# A nanobody interface on a Pedobacter DUF1292 protein

The surface that this nanobody covers on its target, a DUF1292 domain-containing protein from Pedobacter, consists mostly of β-strands and their connecting loops, bordered by a helix. It mixes aromatic, aliphatic and proline side chains with several acidic ones.

Target sequence: MENFNIQLLEKDYTIEPQENGTFRIFEGEEKIGVIYPEPGDLAIEWKTMDDLEEGFVAQIGELISEHNM

Starting nanobody: DVQLVESGGGLVQAGGSLRLSCAASGFTVIDYAMYWGRQAPGKGREWVSGILPGTDDAAYASSVKGRFTISRDNAKNTLYLQMNNLKPEDTALYYCAKVDVSYSITFYWGQGTQVTVSS

Predicted starting complex, target first:
């Protein structure tokens, strides 16, 4: 699986998919956290065990979901 | 083939305990993010708990935090949900899930095990 870039609010992030079902998030070379998809009632709910804002995690997760569309 | 088979459900009085099992085949449980969810009659599915790969890092819905514990046994390739201090509102079909992110984001679900909590 290959890393890919996304842009949110004029910032670039590198996304590193993991075979284990998680996604590592980088800003430049700095790892800022790990997010993962959970099954929700209507849609995928994106979560993290790191100290990241829920809104940020949801927006990054939506962009990840859209990447291979 | 990925398969998930839940067991351990039943009828229990409020305040009681049950331990649910999710026997997995086709993959190694410790290597993946794994989840428990539930669905009460006439309601949508609700995420209950998750456990991250390779660690004891776990998360819980606020409605079950402090009462439920997710765990796994690598030797048996099995995911568990220990449910303590059960309440009538915990009545639901409980199922486990595995996520696959290789091509797209896909969830594999078991058929579920029924938990019924009487007052």
């Amino acid at each position: 699986m290959e890393n890919f870039n996304i842009q949110l609010l004029e910032k670039d992030y590198t996304i590193e998919p993991q075979e284990n079902g998680t996604f590592r998030i980088f800003e430049g070379e700095e790892k800022i956290g790990v997010i993962y998809p959970e099954p929700g009632d209507l849609a995928i709910e994106w979560k993290t065990m790191d100290d990241l804002e829920e809104g940020f995690v949801a927006q990054i997760g939506e962009l990840i979901s859209e990447h291979n569309m | 083939d990925v398969q998930l088979v839940e067991s351990g459900g039943g009828l229990v009085q409020a305040g009681g305990s049950l331990r649910l099992s999710c026997a997995a085949s086709g993959f190694t449980v410790i290597d993946y993010a794994m989840y428990w969810g539930r669905q009460a009659p006439g309601k949508g599915r609700e995420w209950v708990s998750g456990i991250l790969p390779g660690t004891d890092d776990a998360a819980y819905a606020s409605s079950v935090k402090g009462r439920f514990t997710i765990s796994r046994d690598n030797a048996k390739n099995t995911l568990y949900l220990q449910m303590n201090n059960l309440k009538p509102e915990d009545t639901a079909l409980y199922y486990c899930a595995k996520v696959d992110v290789s091509y797209s984001i896909t969830f594999y679900w078991g058929q579920g095990t029924q938990v019924t909590v009487s007052s």

All structures and effects on binding described here are inferred by computation, and none has been observed experimentally. Residues are numbered sequentially along each chain, without an antibody numbering scheme, and belong to the binder unless marked as the target's.

In the starting model, CDR1 forms a backbone hydrogen bond from Ala33 to target Asn20, and CDR2 reaches target Tyr36 and Met49. CDR3 covers a largely nonpolar patch, while the framework residues Trp47 and Trp109 meet target Glu38 and Pro39, respectively. Each variant is built on and compared with the incumbent, the best design so far, and its substitutions are carried forward only if it takes that place.

## The flanks of CDR3

Val99→Pro alters a CDR3 residue that rests against target Gly21. Computed binding goes up, and the variant becomes the incumbent. Proline touches the same glycine, so the contacts do not explain the gain, although its ring may steady the loop in a suitable shape.

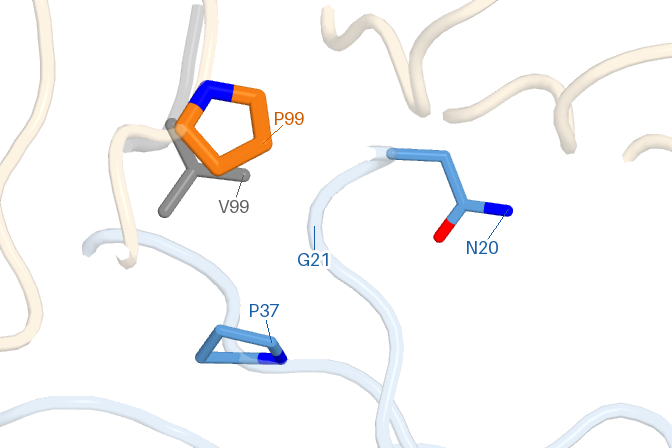
Val99→Pro is shown near target Asn20, Gly21 and Pro37, with the old side chain gray, the new one orange and target residues blue. Throughout, dashed lines are the polar contacts of just the one model drawn; the discussion ignores those that don't recur across predictions.

Phe107→Tyr adds a hydroxyl to a CDR3 ring lying across target Pro37, Glu38, Pro39 and Ile44. The substitution is predicted to be harmful. The variant cannot be placed reliably on the target, so a penalty for burying the polar group is only a conjecture.

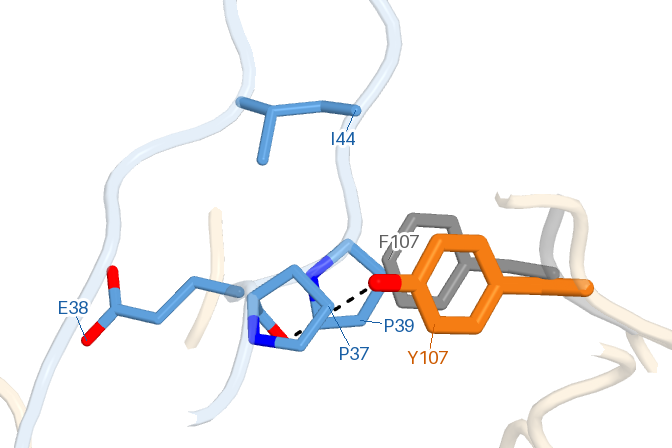
Phe107→Tyr appears beside target Pro37, Glu38, Pro39 and Ile44.

Phe107→Met offers the same patch a flexible, nonpolar chain. Computed binding goes down. Methionine retains target Pro37 and Pro39 but loses target Glu38 and Ile44, suggesting that a broad phenyl ring covers this surface more fully.

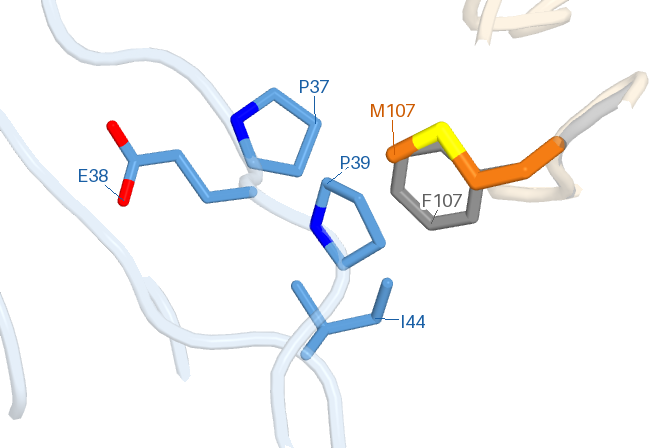
Target Pro37, Glu38, Pro39 and Ile44 are drawn around Phe107→Met.

## CDR2, CDR1 and their neighbors over the target strands

Leu52→Glu + Pro53→Gln + Ala97→Phe spans CDR2 and the base of CDR3. Leu52 contacts target Tyr36 and Met49, Pro53 meets target Asn20 and Thr22, and Ala97 only grazes target Pro39. The combination is predicted to diminish binding sharply, and no dependable complex emerges. Added negative charge near an acidic surface, a loosened CDR2 or crowding at position 97 could each contribute.

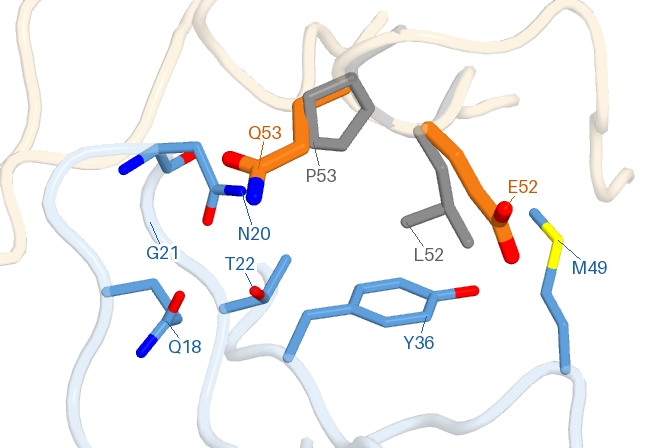
Leu52→Glu + Pro53→Gln is overlaid on the earlier design's pose, near target Asn20, Thr22, Tyr36 and Met49.

Tyr35→Ser shortens a CDR1 residue that lies against target Tyr36, Glu38 and Pro39 and hydrogen-bonds to the backbone of target Pro37. It is predicted to boost binding, and Ser35 joins Pro99 in the incumbent. Serine trades those contacts for a hydrogen bond to target Glu38. Meanwhile, Trp47 gains contact with target Lys47, and Phe107 loses target Ile44. A hydroxyl on a short side chain may be well placed for the glutamate while letting nearby residues settle differently.

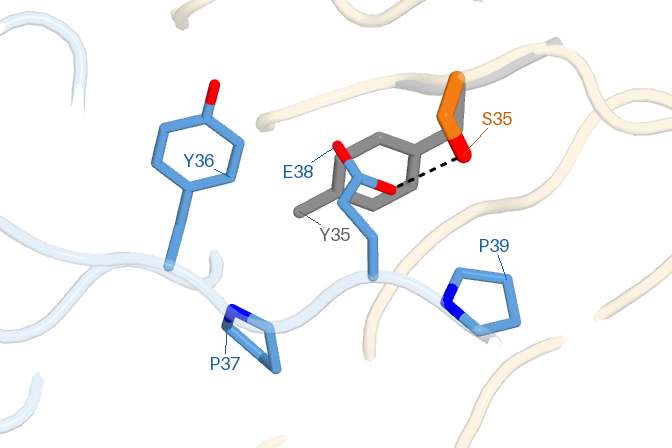
Tyr35→Ser is shown against target Tyr36, Pro37, Glu38 and Pro39.

Leu52→Asp + Pro53→His + Ile105→Thr changes the same CDR2 pair along with a CDR3 isoleucine, which now nestles among target Phe23, Pro37, Ile44 and Trp46. Computed binding drops steeply, leaving the binder's placement uncertain. Threonine plausibly suits that hydrophobic pocket poorly, but its effect cannot be separated from the CDR2 changes.

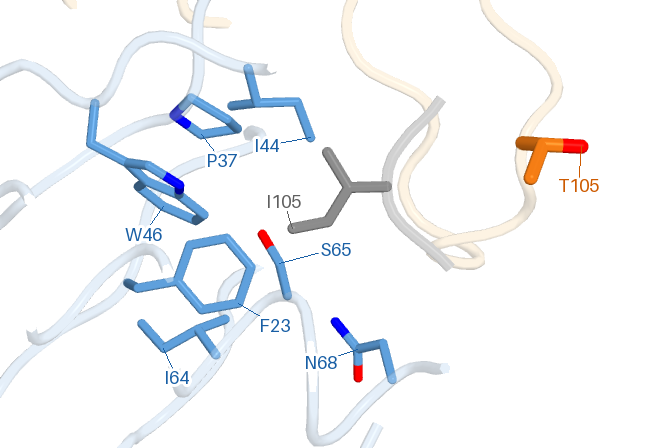
Ile105→Thr is superimposed on the earlier design's pose, among target Phe23, Pro37, Ile44 and Trp46.

Asp31→His + Leu52→Arg + Ala59→Leu replaces a CDR1 residue that skims target Asn20, the leucine over target Tyr36 and Met49, and a CDR2 alanine that also meets that methionine. Computed binding stays about level, so the incumbent stands. His31 remains peripheral, and Leu59 and Arg52 both touch target Met49. The arginine gives up target Tyr36 but forms a salt bridge with target Asp50, while Ser102 gains a backbone hydrogen bond with target Met1. These gains and losses may cancel.

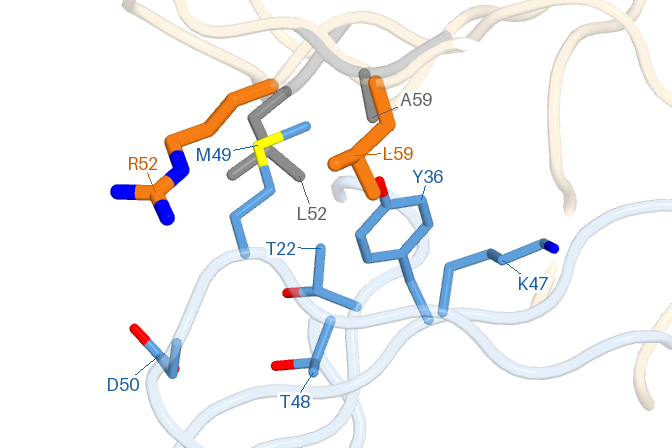
Leu52→Arg + Ala59→Leu appears with target Tyr36, Lys47, Met49 and Asp50.

Ser35→Met puts a longer, nonpolar chain in place of the hydroxyl bonded to target Glu38. The prediction is that this diminishes binding. Methionine leans on target Glu38 and Pro39, and Ser102 again bonds to target Met1, but neither appears to repay the lost hydrogen bond.

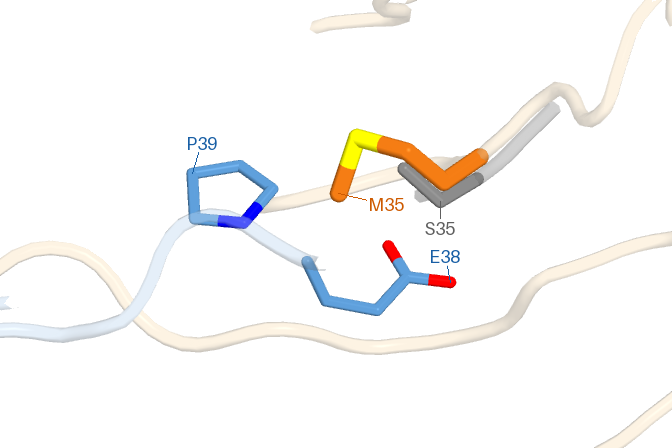
Ser35→Met is drawn next to target Glu38 and Pro39.

## The rim of the interface

Tyr32→Phe removes the hydroxyl from a CDR1 ring resting on target Glu19 and Asn20. It is predicted to be harmless, with no gain to warrant keeping it. Phenylalanine preserves these contacts, which implies that the ring supplies them.

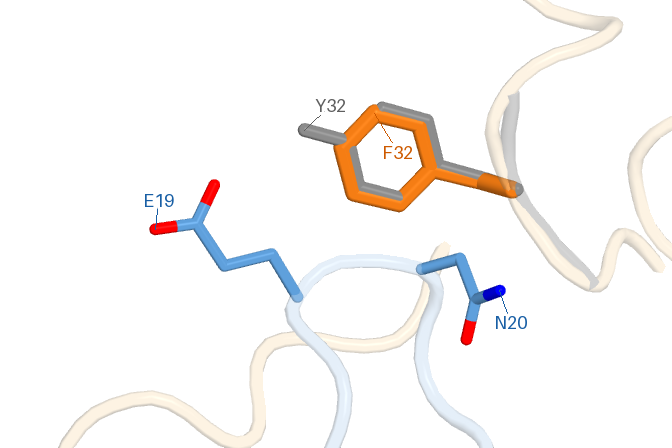
Tyr32→Phe is shown beside target Glu19 and Asn20.

Leu52→Met changes the shape of the hydrophobic side chain over target Tyr36 and Met49. Computed binding hardly moves, and leucine stays. Methionine covers the same residues, consistent with a tolerant site. The backbone bond between Ser102 and target Met1 recurs without evident benefit.

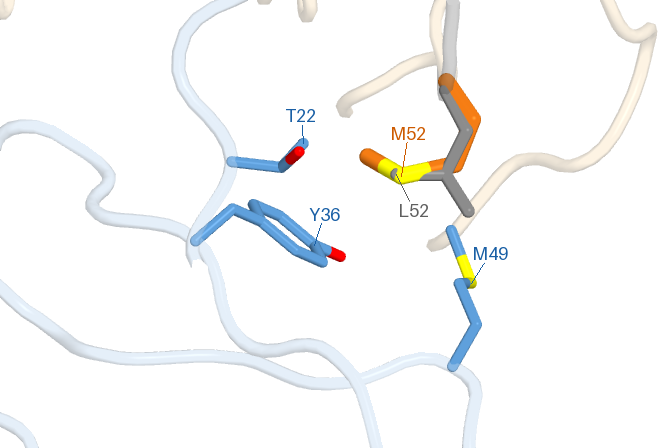
Target Thr22, Tyr36 and Met49 accompany Leu52→Met.

Tyr103→Leu alters a CDR3 residue with only a glancing contact to Asn68 in the target's helix. The predicted effect is neutral, and the incumbent is unchanged. Leucine is just as marginal, so neither side chain seems to contribute much directly.

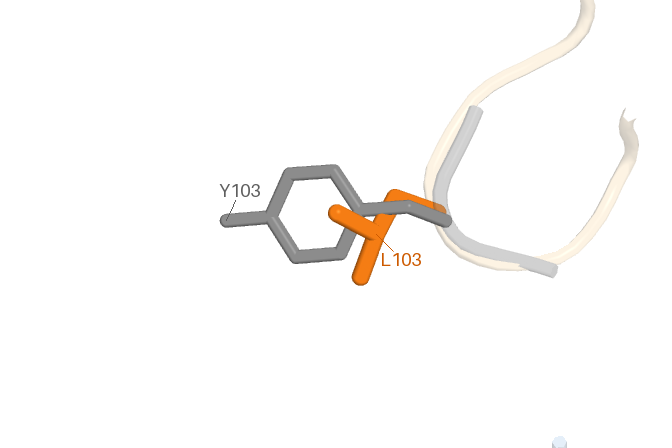
Tyr103→Leu is shown with no target residue close enough to draw.

## The CDR3 contact patch and adjoining loops

Leu52→Phe + Pro53→Ala + Phe107→Val enlarges the residue over target Tyr36 and Met49, removes the proline beside target Asn20 and Thr22, and shrinks the side chain spanning target Pro37 to Pro39. Together these are predicted to be very harmful, and the model finds no trustworthy binding arrangement. The earlier variants at position 107 make the missing ring a suspect, though the CDR2 changes may share responsibility.

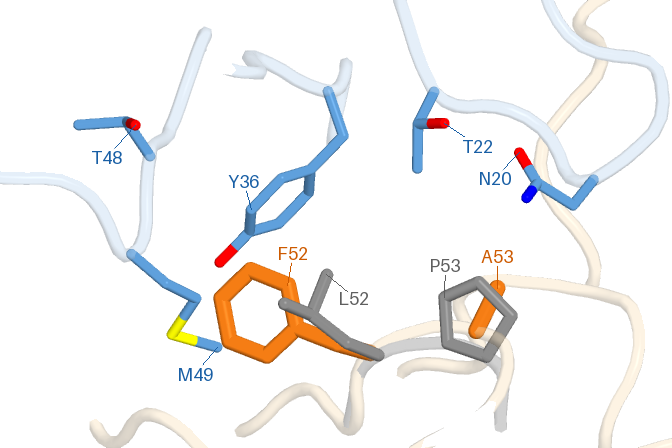
Leu52→Phe + Pro53→Ala is laid over the earlier design's pose, near target Asn20, Thr22, Tyr36 and Met49.

Ile105→Phe brings an aromatic ring to the pocket lined by target Phe23, Pro37, Ile44 and Trp46. Computed binding goes down sharply. With no reliable structure, the new contacts are unknown, but the ring is probably too large or wrongly shaped for the space.

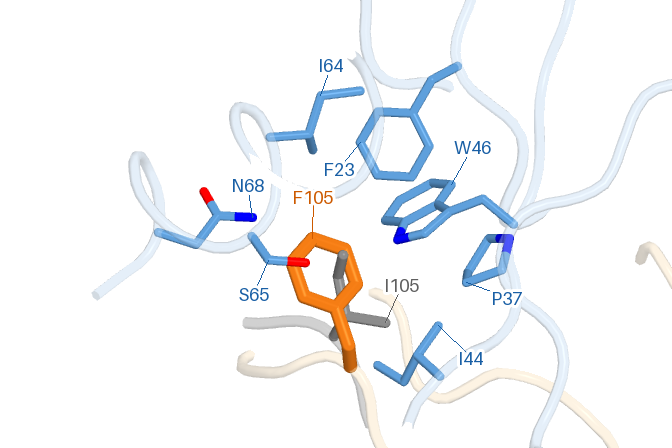
Ile105→Phe appears among target Phe23, Pro37, Ile44 and Trp46.

Tyr32→Phe + Tyr103→Gly + Thr106→Lys revisits the ring on target Glu19 and Asn20, removes the side chain grazing target Asn68, and adds a charge at a CDR3 position with no persistent target contact. The set is predicted to be helpful, and all three substitutions enter the incumbent. Their own contacts are unchanged, but the neighboring Ser104 gains a hydrogen bond to the backbone of target Asn68. Glycine may let the loop bend toward the helix, and lysine may complement the target's overall negative charge. Neither effect is isolated.

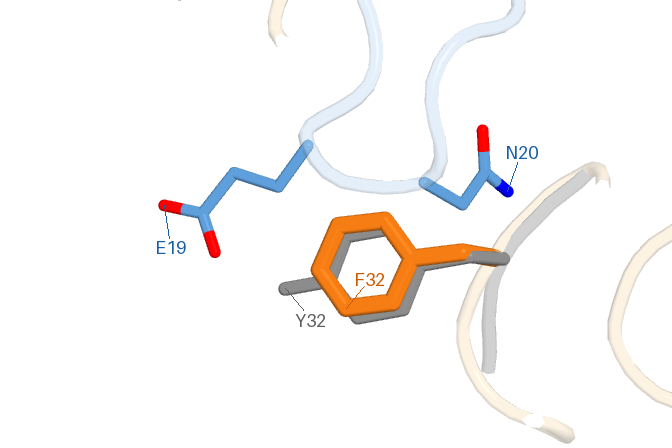
Tyr32→Phe is drawn with target Glu19 and Asn20.

## Side chains across the three loops

Ser35→Asn exchanges the hydroxyl bonded to target Glu38 for a larger amide. Computed binding falls. Asparagine touches the glutamate without hydrogen-bonding to it, suggesting that the position needs serine's particular reach as well as polarity.

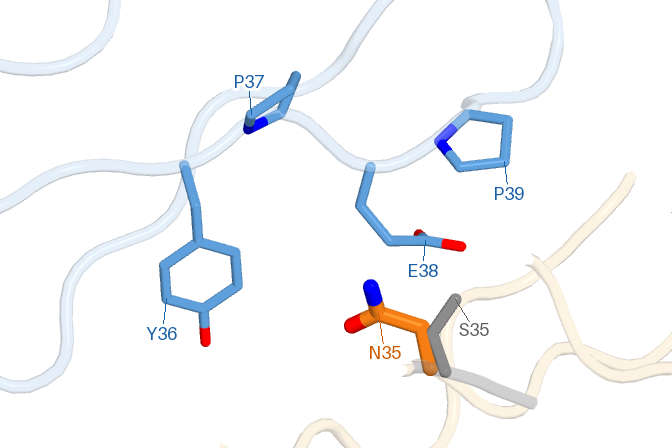
Ser35→Asn is shown along target Tyr36, Pro37, Glu38 and Pro39.

Leu52→Met, at the contact with target Tyr36 and Met49, is now made in the updated incumbent. It is again predicted to be harmless and is not adopted. The same contacts persist, so the two side chains appear interchangeable here.

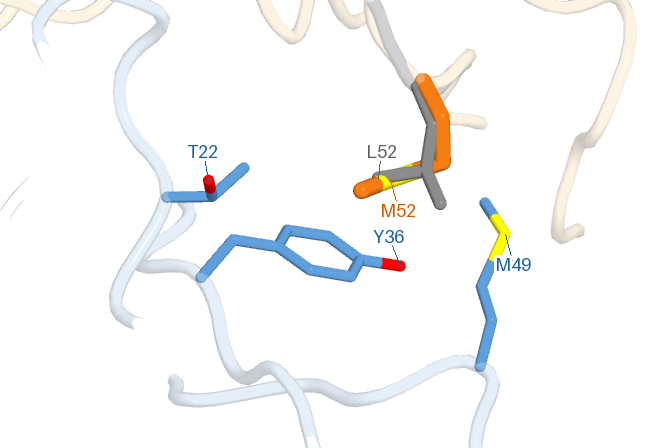
Leu52→Met appears near target Thr22, Tyr36 and Met49.

Ile30→Asn places a polar group at a CDR1 position that has no consistent contact with the target. Computed binding is essentially unchanged, and isoleucine remains. Asparagine likewise finds no partner, which probably explains the indifference, and Pro53 loses contact with target Thr22 at no apparent cost.

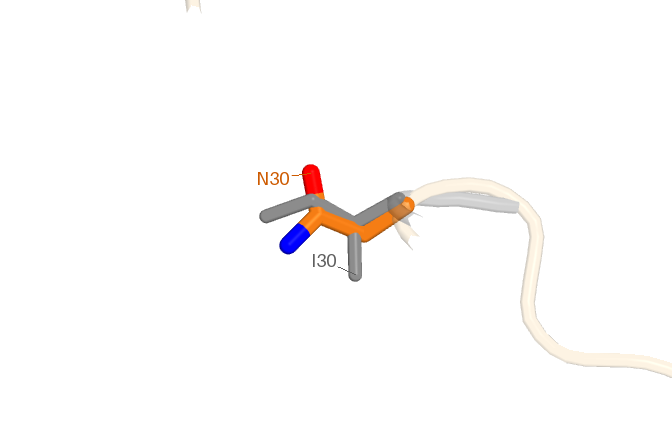
Ile30→Asn is shown alone, as no target residue lies near enough to include.

Phe32→Tyr restores the original ring over target Glu19 and Asn20. Predicted binding holds steady, so Phe32 is retained. The ring's contacts are the same, and Ser102 now brushes against target Met1. This reversal suggests that the earlier triple substitution owes its gain to Gly103, Lys106 or both.

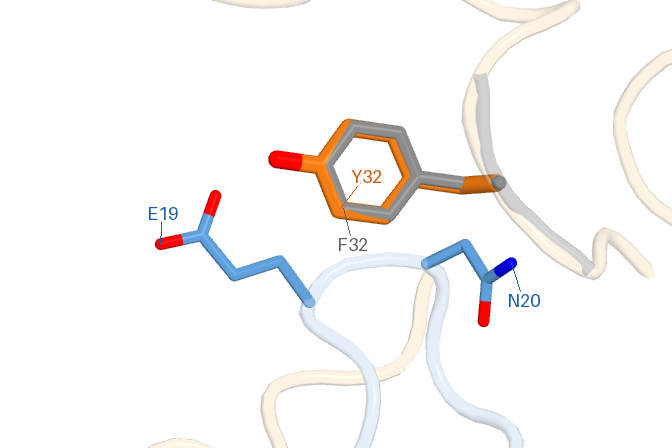
Phe32→Tyr is pictured with target Glu19 and Asn20.

Ile105→Leu moves the branch point of the side chain seated among target Phe23, Pro37, Ile44 and Trp46. It is predicted to diminish binding greatly. Leucine keeps target Phe23 and Trp46 and reaches target Ser65, but leaves target Pro37 and Ile44. Val101 also loses target Gly21 and Phe23, and Phe32 loses target Glu19. Because the two isomers are alike in size and hydrophobicity, the pocket appears to select for shape, with a mismatch unsettling other parts of the interface.

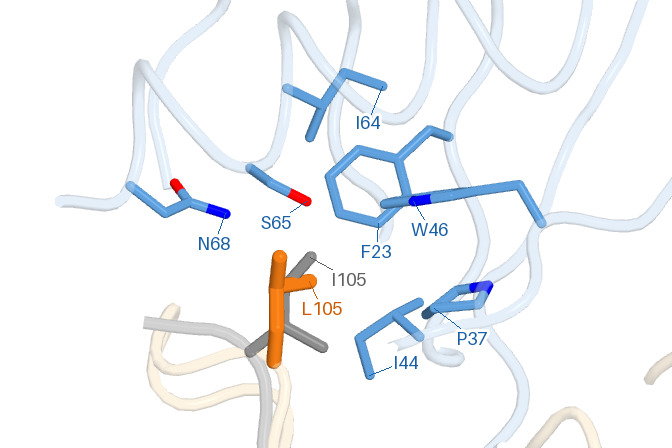
Ile105→Leu is shown among target Phe23, Pro37, Ile44, Trp46 and Ser65.

## The interface as a whole

The best design carries Tyr32→Phe + Tyr35→Ser + Val99→Pro + Tyr103→Gly + Thr106→Lys. Its computed binding is far above that of the starting nanobody, and its interface is modelled with confidence.

Final nanobody: DVQLVESGGGLVQAGGSLRLSCAASGFTVIDFAMSWGRQAPGKGREWVSGILPGTDDAAYASSVKGRFTISRDNAKNTLYLQMNNLKPEDTALYYCAKPDVSGSIKFYWGQGTQVTVSS

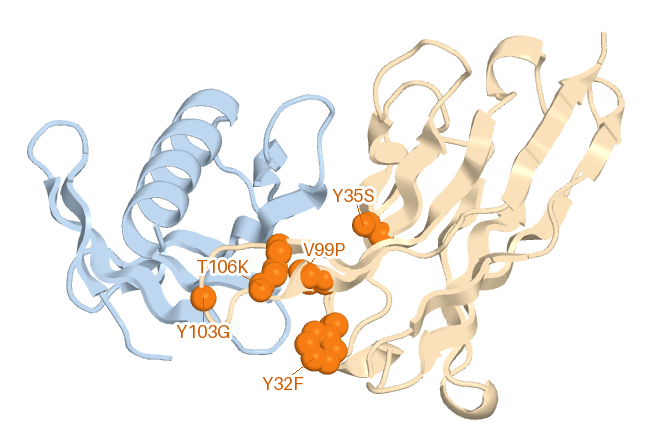
The final complex is shown with the target pale blue, the binder pale orange and the side chains that differ from the start as orange spheres.

The predictions favor a binder with closely fitted nonpolar side chains in CDR3: isoleucine at 105 in the pocket of target Phe23, Pro37, Ile44 and Trp46, and phenylalanine at 107 across target Pro37 to Pro39. Target Glu38 is best served by a small serine at 35, which hydrogen-bonds to it alongside Trp47. Proline is preferred to valine at 99, and Gly103 with Lys106 is favored as a pair, perhaps through loop shape or charge. Further support, untested by substitution, comes from the backbone bonds of Ala33 to target Asn20 and Arg45 to target Asp41, and from the nonpolar contacts of Val101 and Trp109.

The rim allows more freedom, accepting either tested ring at 32, leucine or methionine at 52, and isoleucine or asparagine at 30. The predictions argue against leucine or phenylalanine at 105, tyrosine or methionine at 107, and the larger residues tried at 35. They also counsel keeping Pro53, since every variant that replaces it loses much computed binding, although always in the company of other substitutions.